Editing a nanobody against a tick globin domain-containing protein

The target is a globin domain-containing protein from Ixodidae.

Target sequence: MGNSSSADSSLADTVTGLSNLEKQAIRDTWAWFKKQIRTSSVAIFVVLFLRYPEYQKMFPLFADHPTAELPKNPKMLAHSLTFAYAITSIVDRPVCLLEFSLRPTLDEPETVEELVRKLATAHAPRSPTMSTQFEHMGCAVVDVLGEKLGAAMTPTATAAWRKLFAFIVSTSAKVFEDAHVRNFSEVLAETASSAVPGSASGAVSPK

Starting nanobody, numbered sequentially rather than by an antibody scheme: DVQLQASGGGSVQAGGSLRLSCVASQNILGPAPMGWYRQVPGSQRERVALIFMGFPFIAGSVEGRFTISRDNAKNSIYLQMNNLKPEDSAVYYCRAFHEGDYWGQGTQVTVSS

The two are predicted to dock like this:
Amino acid sequence: MGNSSSADSSLADTVTGLSNLEKQAIRDTWAWFKKQIRTSSVAIFVVLFLRYPEYQKMFPLFADHPTAELPKNPKMLAHSLTFAYAITSIVDRPVCLLEFSLRPTLDEPETVEELVRKLATAHAPRSPTMSTQFEHMGCAVVDVLGEKLGAAMTPTATAAWRKLFAFIVSTSAKVFEDAHVRNFSEVLAETASSAVPGSASGAVSPK
Amino acid sequence: DVQLQASGGGSVQAGGSLRLSCVASQNILGPAPMGWYRQVPGSQRERVALIFMGFPFIAGSVEGRFTISRDNAKNSIYLQMNNLKPEDSAVYYCRAFHEGDYWGQGTQVTVSS
């Protein structure tokens, strides 16, 4: 007998494109990552900023710090942990003392989609090219996982993480596109009646 | 107190190759970013390559021609410079960001046309 439930385990959900085997590979590799979450989460941002130095300038708290010195910077650590907890919320089982039967979030793909929409909405005002930045962040996450885990980051796990980030990027791009369309419509309405300087894209509208 | 010793510079004709070495007095290659910078007289030092957690980062001006690597057993990093051009002529410095900011003494690279 081969894999029990192999047909069901290999079937991808229609929202994320991930199979149950791929979801488990993501959870298993992230559990290893979390054992060294402080150093590992900082490494993701250091790799990202070394590849794309202009992204560091978008963070006033450490814009002027040499990138290679950031591993010891407490502001960098705090930001990196916040990012790692956001990923954890997408991929892990919620921890609740009252309900041990909660499903892993990845097994609830519509919930994953909504979490990604919330993440993207928070980022939409920052840059017109934010979806490209999310793509590059995903590449940095996959690469750091591979370096930290070595052979334990199997080709299956690597592909699973890439599928998850492809879903994150495509879902985020729709949020950014909707935000740009809304801003354009607001400019047209303001042009028809009057322009309002200083009313920039601080408001974010999830769709 | 990390000491860095850079070597491997010299003169070469355009299109040639050189390999720079930087030996650290302590084993710092795993946790610390290390790299190569170069300086032409009258200019600021520019980053040429960096290695962090096994990931190389190569400046766009030398991408495809230069590679950086490490040998943990020898506490060393290397810069392989291929297809050298006259504009690559500079003093090359290795640098380490281990609990501080440490520089090697530099090694001259001269590329004649």
């Amino acid at each position: 007998m081969g894999n029990s439930s192999s047909a069901d385990s290999s079937l991808a959900d229609t929202v994320t494109g991930l199979s149950n085997l791929e979801k488990q590979a993501i959870r298993d590799t992230w559990a290893w990552f979390k054992k060294q979450i402080r150093t590992s989460s900082v490494a993701i941002f250091v790799v990202l900023f070394l590849r794309y130095p202009e992204y560091q300038k978008m963070f006033p708290l450490f814009a002027d710090h040499p990138t290679a010195e950031l591993p010891k910077n407490p502001k960098m650590l705090a930001h990196s942990l916040t990012f790692a907890y956001a990923i954890t919320s997408i991929v892990d089982r919620p921890v609740c003392l009252l309900e041990f039967s909660l499903r892993p979030t990845l097994d609830e793909p519509e919930t994953v989609e909504e979490l990604v929409r919330k993440l993207a909405t928070a980022h939409a005002p920052r840059s017109p090219t934010m979806s490209t930045q999310f793509e590059h962040m995903g590449c940095a996450v996959v690469d750091v996982l591979g370096e930290k885990l070595g052979a334990a980051m199997t080709p299956t796990a690597t592909a699973a993480w890439r599928k998850l980030f492809a879903f994150i990027v495509s879902t985020s791009a729709k949020v950014f596109e909707d935000a740009h369309v809304r801003n354009f419509s607001e400019v047209l309405a303001e042009t028809a009646s009057s322009a309002v300087p200083g009313s920039a894209s601080g408001a974010v509208s999830p769709k | 107190d990390v000491q860095l010793q850079a070597s491997g510079g010299g003169s070469v004709q355009a299109g040639g190759s050189l390999r720079l070495s930087c030996v650290a007095s302590q084993n710092i290659l795993g946790p610390a970013p290390m790299g190569w910078y170069r300086q032409v007289p009258g200019s600021q030092r520019e980053r040429v390559a960096l290695i962090f957690m096994g990931f190389p980062f190569i400046a766009g001006s030398v991408e495809g021609r230069f590679t950086i690597s490490r040998d943990n057993a020898k506490n060393s990093i290397y810069l392989q410079m291929n297809n050298l051009k006259p504009e690559d002529s500079a003093v090359y410095y290795c640098r380490a960001f281990h609990e501080g900011d440490y520089w090697g003494q530099g090694t001259q690279v001269t590329v004649s046309s």

All structures and effects described here are predicted, and none comes from measurement.

Variant 1 makes the edits P31F in the binder's CDR1 and M53L in CDR2, for a predicted gain over the start. P31 has no stable contact, whereas F31 lies against target T39, V42 and P71. M53 touches target A43 and K148, and L53 rests on target E147 instead. The new ring probably helps by covering a largely nonpolar patch, though its effect cannot be separated from the leucine's. This variant becomes the current lead.

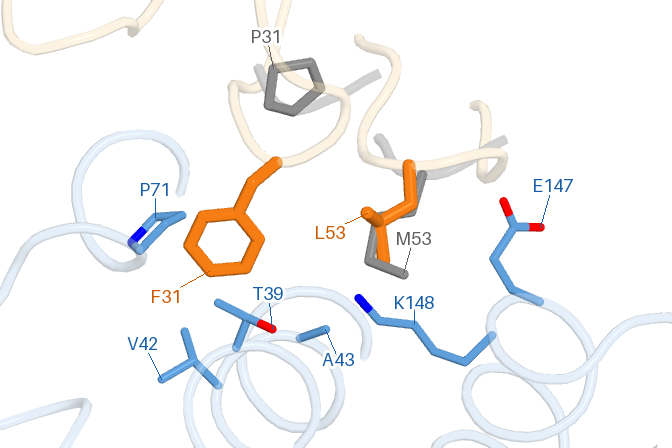
P31F and M53L with target T39, V42, A43, P71, E147 and K148, with old side chains in gray, new ones in orange and target residues in blue. Dashes in these pictures mark polar contacts in a single prediction; a bond that most other predictions lack is treated as absent in the text.

Variant 2 combines F31A, L50F and F57Y, and is predicted to destabilize the complex severely. It cannot be placed reliably on the target, so only the old contacts offer clues. Alanine removes the ring that covers target T39, V42 and P71. Binder L50 meets the target's own L50, where phenylalanine may be too bulky, and F57Y adds a hydroxyl to a ring seated against target V47, L50 and R51. None of the edits is kept.

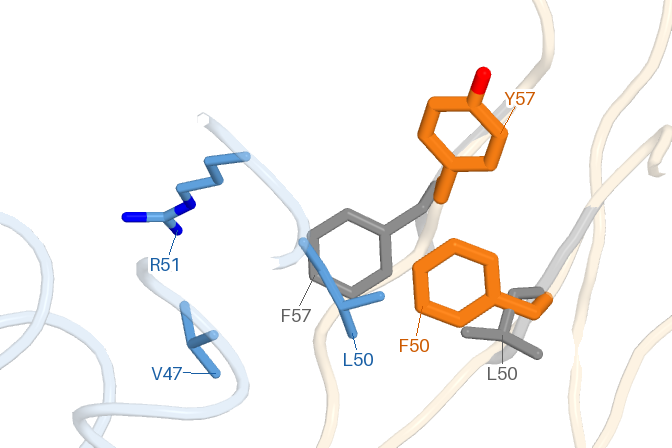
L50F and F57Y overlaid on the earlier design's pose, beside target V47, L50 and R51.

Variant 3 carries F52Q, F57M and F97L. The predicted loss is large, and no dependable binding geometry emerges. In the current lead, F52 sits among target A43, V46, V47 and P71, nonpolar side chains that offer a glutamine amide no hydrogen bonds. The other edits remove flat rings from target V47, L50 and R51 and from target A68 and E69. Lost hydrophobic packing is a likely cause.

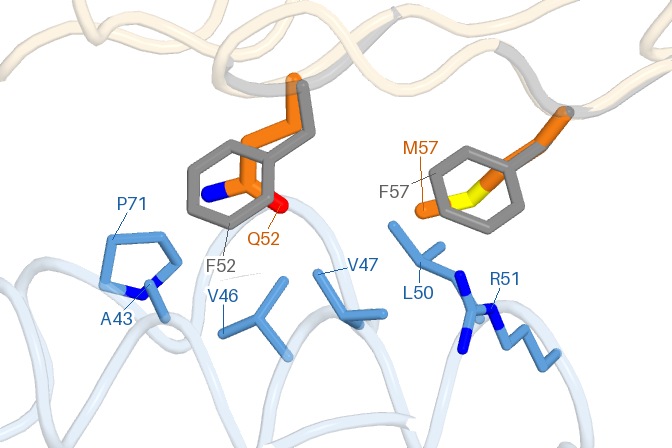
F52Q and F57M superimposed on the earlier pose, with target A43, V46, V47, L50, R51 and P71.

With F31L, F55Y and F57Y, variant 4 shows a large predicted loss. Its position on the target is uncertain. Binder F55 ordinarily lies across target V47, D143, V144 and E147, sharing V47 with binder F57. Tyrosine preserves both rings, but a hydroxyl needs room and is costly to bury without a partner. The smaller side chain at binder position 31 may also contribute.

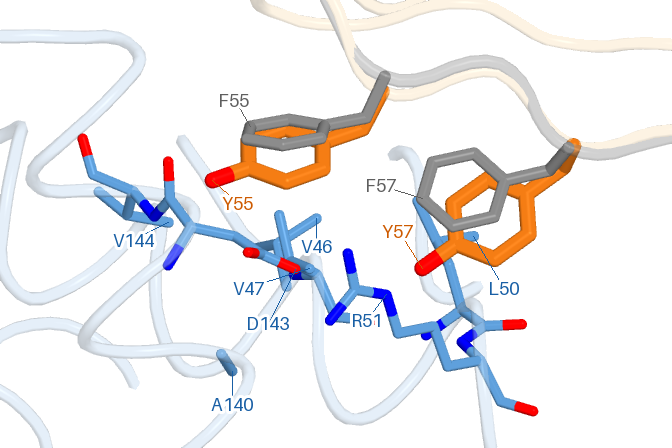
F55Y and F57Y set on the earlier pose, among target V46, V47, L50, R51, D143 and V144.

Variant 5 pairs G54Y with F55T, which is predicted to destabilize the complex strongly. The current lead's G54 makes a backbone hydrogen bond to target E147, and a bulky tyrosine could disturb that turn. Threonine is probably too short to span target V47, D143, V144 and E147 as F55 does. Both ideas remain inferences, since the variant yields no trustworthy bound structure.

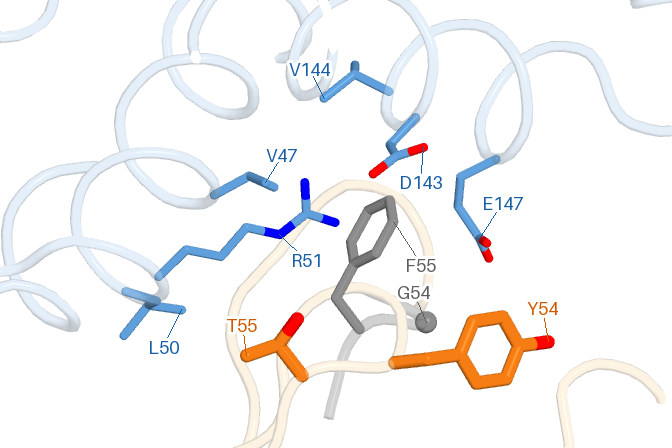
G54Y and F55T near target V47, L50, R51, D143, V144 and E147.

Variant 6 introduces L53G, G54N and G100E, and a large predicted loss follows, with the binding mode unresolved. The first two edits alter residues that meet target E147, deleting the leucine side chain and replacing the hydrogen-bonded glycine. Binder G100 only grazes target K72. A glutamate there might attract the lysine, but any such benefit fails to rescue the combination.

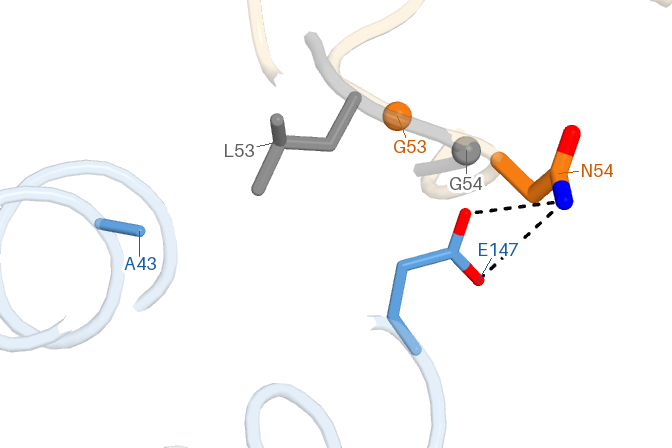
L53G and G54N beside target A43 and E147.

In variant 7 the edits are F31M, L53R and F97L, and the complex is predicted to be far less stable. Arginine could in principle pair with target E147, which L53 touches, but the model is too uncertain to show it. Meanwhile, the rings against target T39, V42 and P71 and against target A68 and E69 give way to aliphatic side chains that may fit less closely. F97L also occurs in variant 3, but neither variant isolates it.

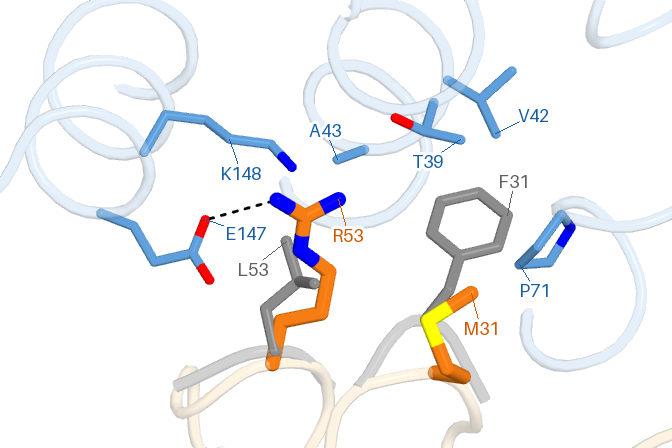
F31M and L53R with target T39, V42, A43, P71, E147 and K148.

Variant 8 applies F31I, F55H and F57Y, at a large predicted loss. It changes the same positions as variant 4 and likewise finds no clear placement. Histidine is smaller and more polar than phenylalanine, so it may cover target V47 and V144 poorly. F57Y recurs here, as does removal of the F31 ring, and the blame cannot be divided. Variant 1 remains the current lead.

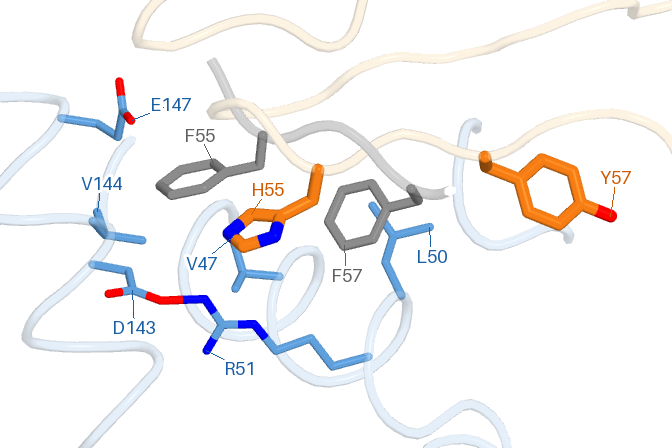
F55H and F57Y next to target V47, L50, R51, D143, V144 and E147.

Variant 9, with P56G in CDR2 and D101S in CDR3, is predicted to stabilize the complex. Binder D101 sits near the like charge of target E69, while the neutral S101 has no regular contact, so relief of repulsion is a plausible reason. Binder position 56 has no stable contact before or after, although glycine may let the loop settle differently. Elsewhere, binder R70 gains a salt bridge to target E147, and F31 loses its contacts with target T39, V42 and P71. Both edits pass into the current lead.

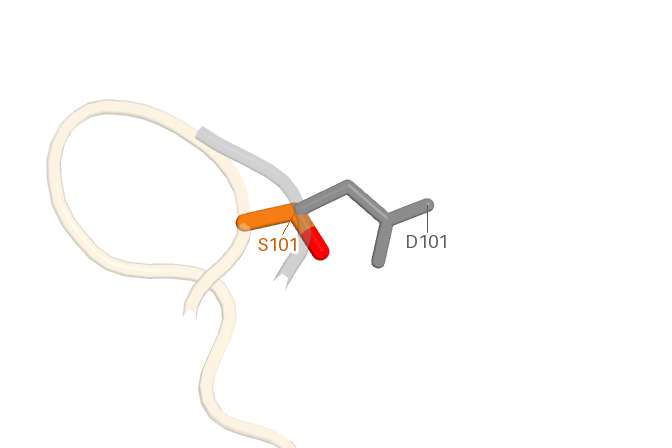
D101S on the binder, with no target residue near enough to draw.

Variant 10 brings I58Y, H98D and E99D, and predicted stability is about unchanged. Binder position 58 stays off the interface, and D98 comes just within reach of target K72. Where E99 only brushes that lysine, D99 forms a salt bridge with it. Binder F31 regains its patch, but R70 loses its bridge to target E147 and F97 loses contact with target E69. These shifts may cancel, and the edits are not carried forward.

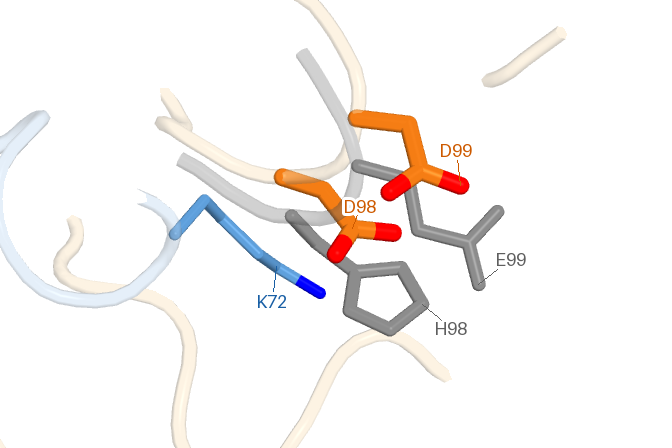
H98D and E99D beside target K72.

Variant 11 consists of F52V, F97Y and E99Y. It is predicted to destabilize the complex sharply, leaving no reliable arrangement to inspect. Valine is nonpolar but probably too short to fill the place of F52 against target A43, V46 and V47. F97Y adds a hydroxyl near target A68 and E69, and E99Y removes a negative charge near target K72. Any of these could contribute.

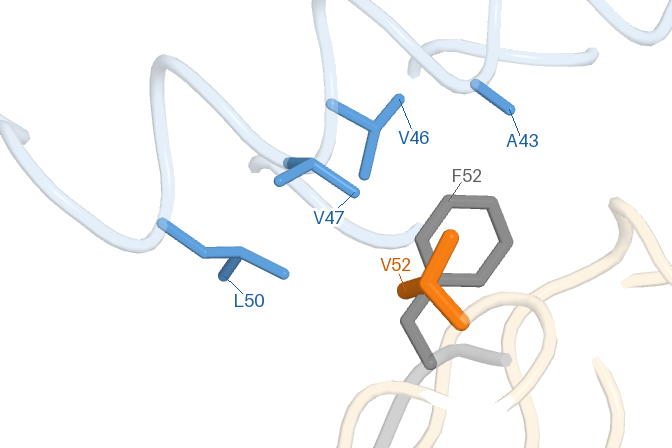
F52V among target A43, V46, V47 and L50.

Variant 12 joins G54S to I58Y, with no appreciable predicted gain or loss. In the current lead G54 makes only glancing contact with target E147, and S54 hydrogen-bonds to it. Y58 finds no lasting partner. Binder F31 returns to target T39, V42 and P71, while the bridge from binder R70 to target E147 disappears. A small polar side chain seems tolerated at position 54, but the current lead stays.

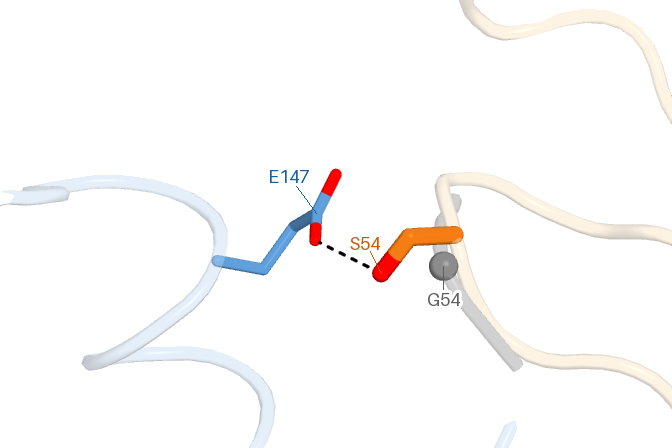
G54S next to target E147.

In variant 13, G54S comes with H98D, and the prediction is level with the current lead. S54 again hydrogen-bonds to target E147, and D98 skims target K72, which H98 does not steadily reach. Binder F31 recovers its contacts, this time without loss of the R70 bridge. The contacts do not explain why these additions bring no gain. Neither edit is kept.

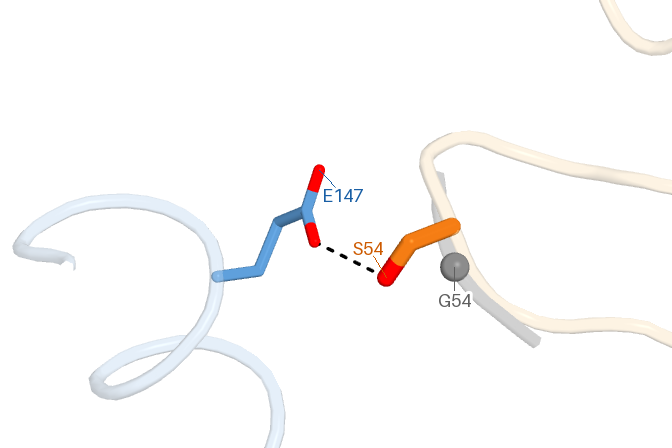
G54S in this variant, shown with target E147.

Variant 14 makes L50E and F97Y, and the predicted loss is large. Binder E50 still touches target L50 but no longer target A68, while Y97 retains the contacts with target A68 and E69. The neighboring packing also thins, as binder F52 loses target V47 and binder F57 loses target R51. A carboxylate in this hydrophobic cluster is the likelier cause, because it must give up favorable contact with water. The tyrosine, also present in variant 11, cannot be cleared.

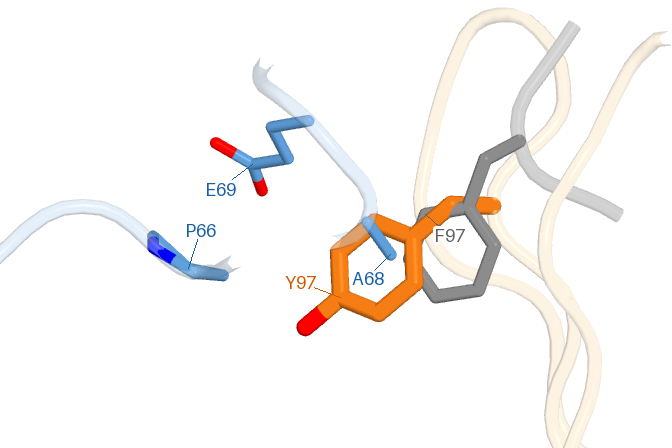
F97Y near target P66, A68 and E69.

Variant 15 carries L29S and G30D in CDR1 and E99D in CDR3, giving a predicted gain. D99 turns a marginal contact with target K72 into a salt bridge. Binder position 29 has no stable contact either way, and D30 lacks the faint contact of G30 with target K148. Binder F31 settles back on target T39, V42 and P71, while R70 gives up its bridge to target E147. The new charge pair may help, but it also forms in variant 10 without a gain, so the accompanying edits probably matter. This variant becomes the current lead.

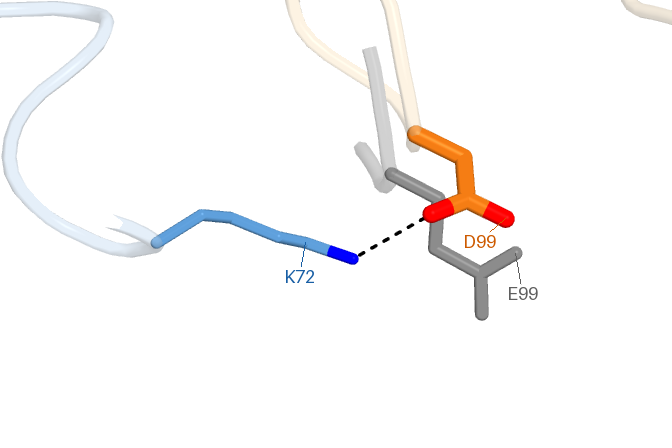
E99D beside target K72.

Variant 16 introduces F31L and P33K, which together are predicted to destabilize the complex greatly. No bound position can be assigned with confidence. In the current lead, P33 nestles against target A68 and P71, next to the patch covered by F31. A long, charged lysine probably suits this compact nonpolar site poorly, and leucine may cover less of target T39, V42 and P71 than the ring does.

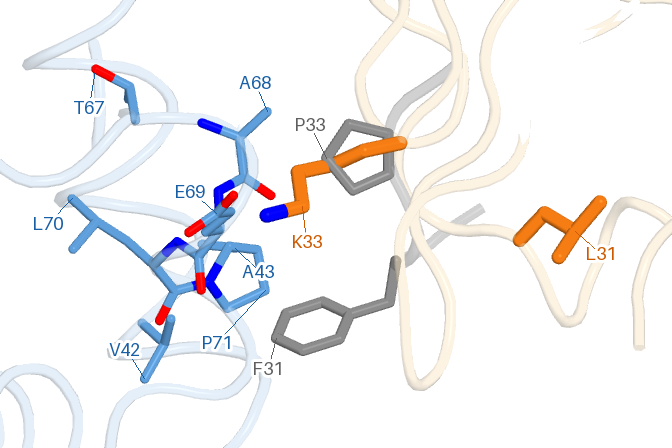
F31L and P33K overlaid on the earlier pose, with target V42, A43, A68, E69 and P71.

With L53K and F57V, variant 17 shows a predicted loss. L53 lightly touches target A43 and E147, whereas K53 lies against both and forms a salt bridge with E147. V57, however, keeps only target L50, giving up the phenylalanine's contacts with target V47 and R51. The bridge from binder D99 to target K72 also goes. The added charge pair apparently cannot repay these losses, and the current lead stands.

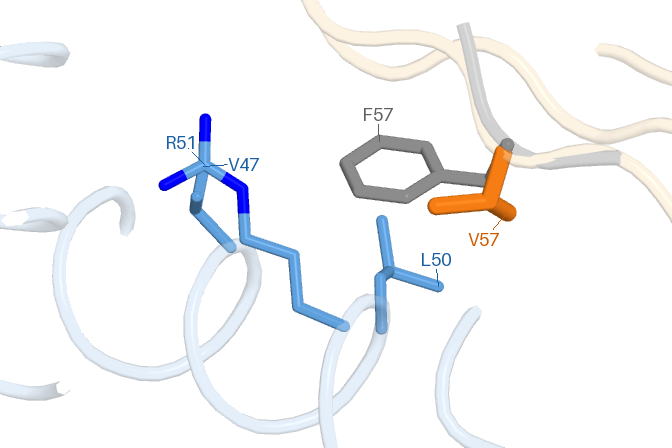
F57V with target V47, L50 and R51.

The best design overall is variant 15, which carries L29S, G30D, P31F, M53L, P56G, E99D and D101S. Its predicted gain over the start is large, and its interface is modelled with moderate confidence.

Final sequence: DVQLQASGGGSVQAGGSLRLSCVASQNISDFAPMGWYRQVPGSQRERVALIFLGFGFIAGSVEGRFTISRDNAKNSIYLQMNNLKPEDSAVYYCRAFHDGSYWGQGTQVTVSS

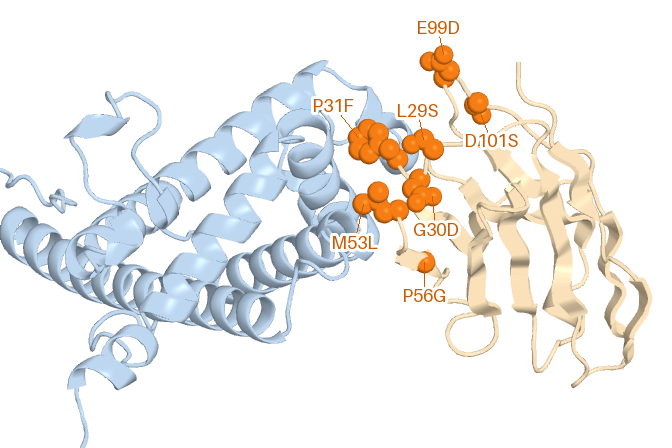
The whole final complex, with the target in pale blue, the binder in pale orange and side chains that differ from the start as orange spheres.

Against this target, the predictions favor a hydrophobic, largely aromatic binder face. CDR2 supplies the center, with F52 on target A43, V46, V47 and P71, F55 on target V47, D143, V144 and E147, and F57 on target V47, L50 and R51. Binder L50 adds nonpolar contact with target L50 and A68. Around these, the favored binder residues are phenylalanine at 31 for target T39, V42 and P71, proline at 33 for target A68 and P71, and phenylalanine at 97 for target A68 and E69.

At the polar edge, the predictions favor glycine or serine at binder position 54 beside target E147, aspartate at 99 facing target K72, and a neutral residue at 101, where aspartate lies near target E69. They argue against shrinking the central rings, making them more polar even with tyrosine, or putting charges at binder positions 50 and 33. An extra hydrogen bond or salt bridge does not by itself ensure a predicted gain. Because every variant combines edits, these preferences are inferred from groups of changes, and the best supported is to preserve the CDR2 phenylalanines while adjusting the residues around them.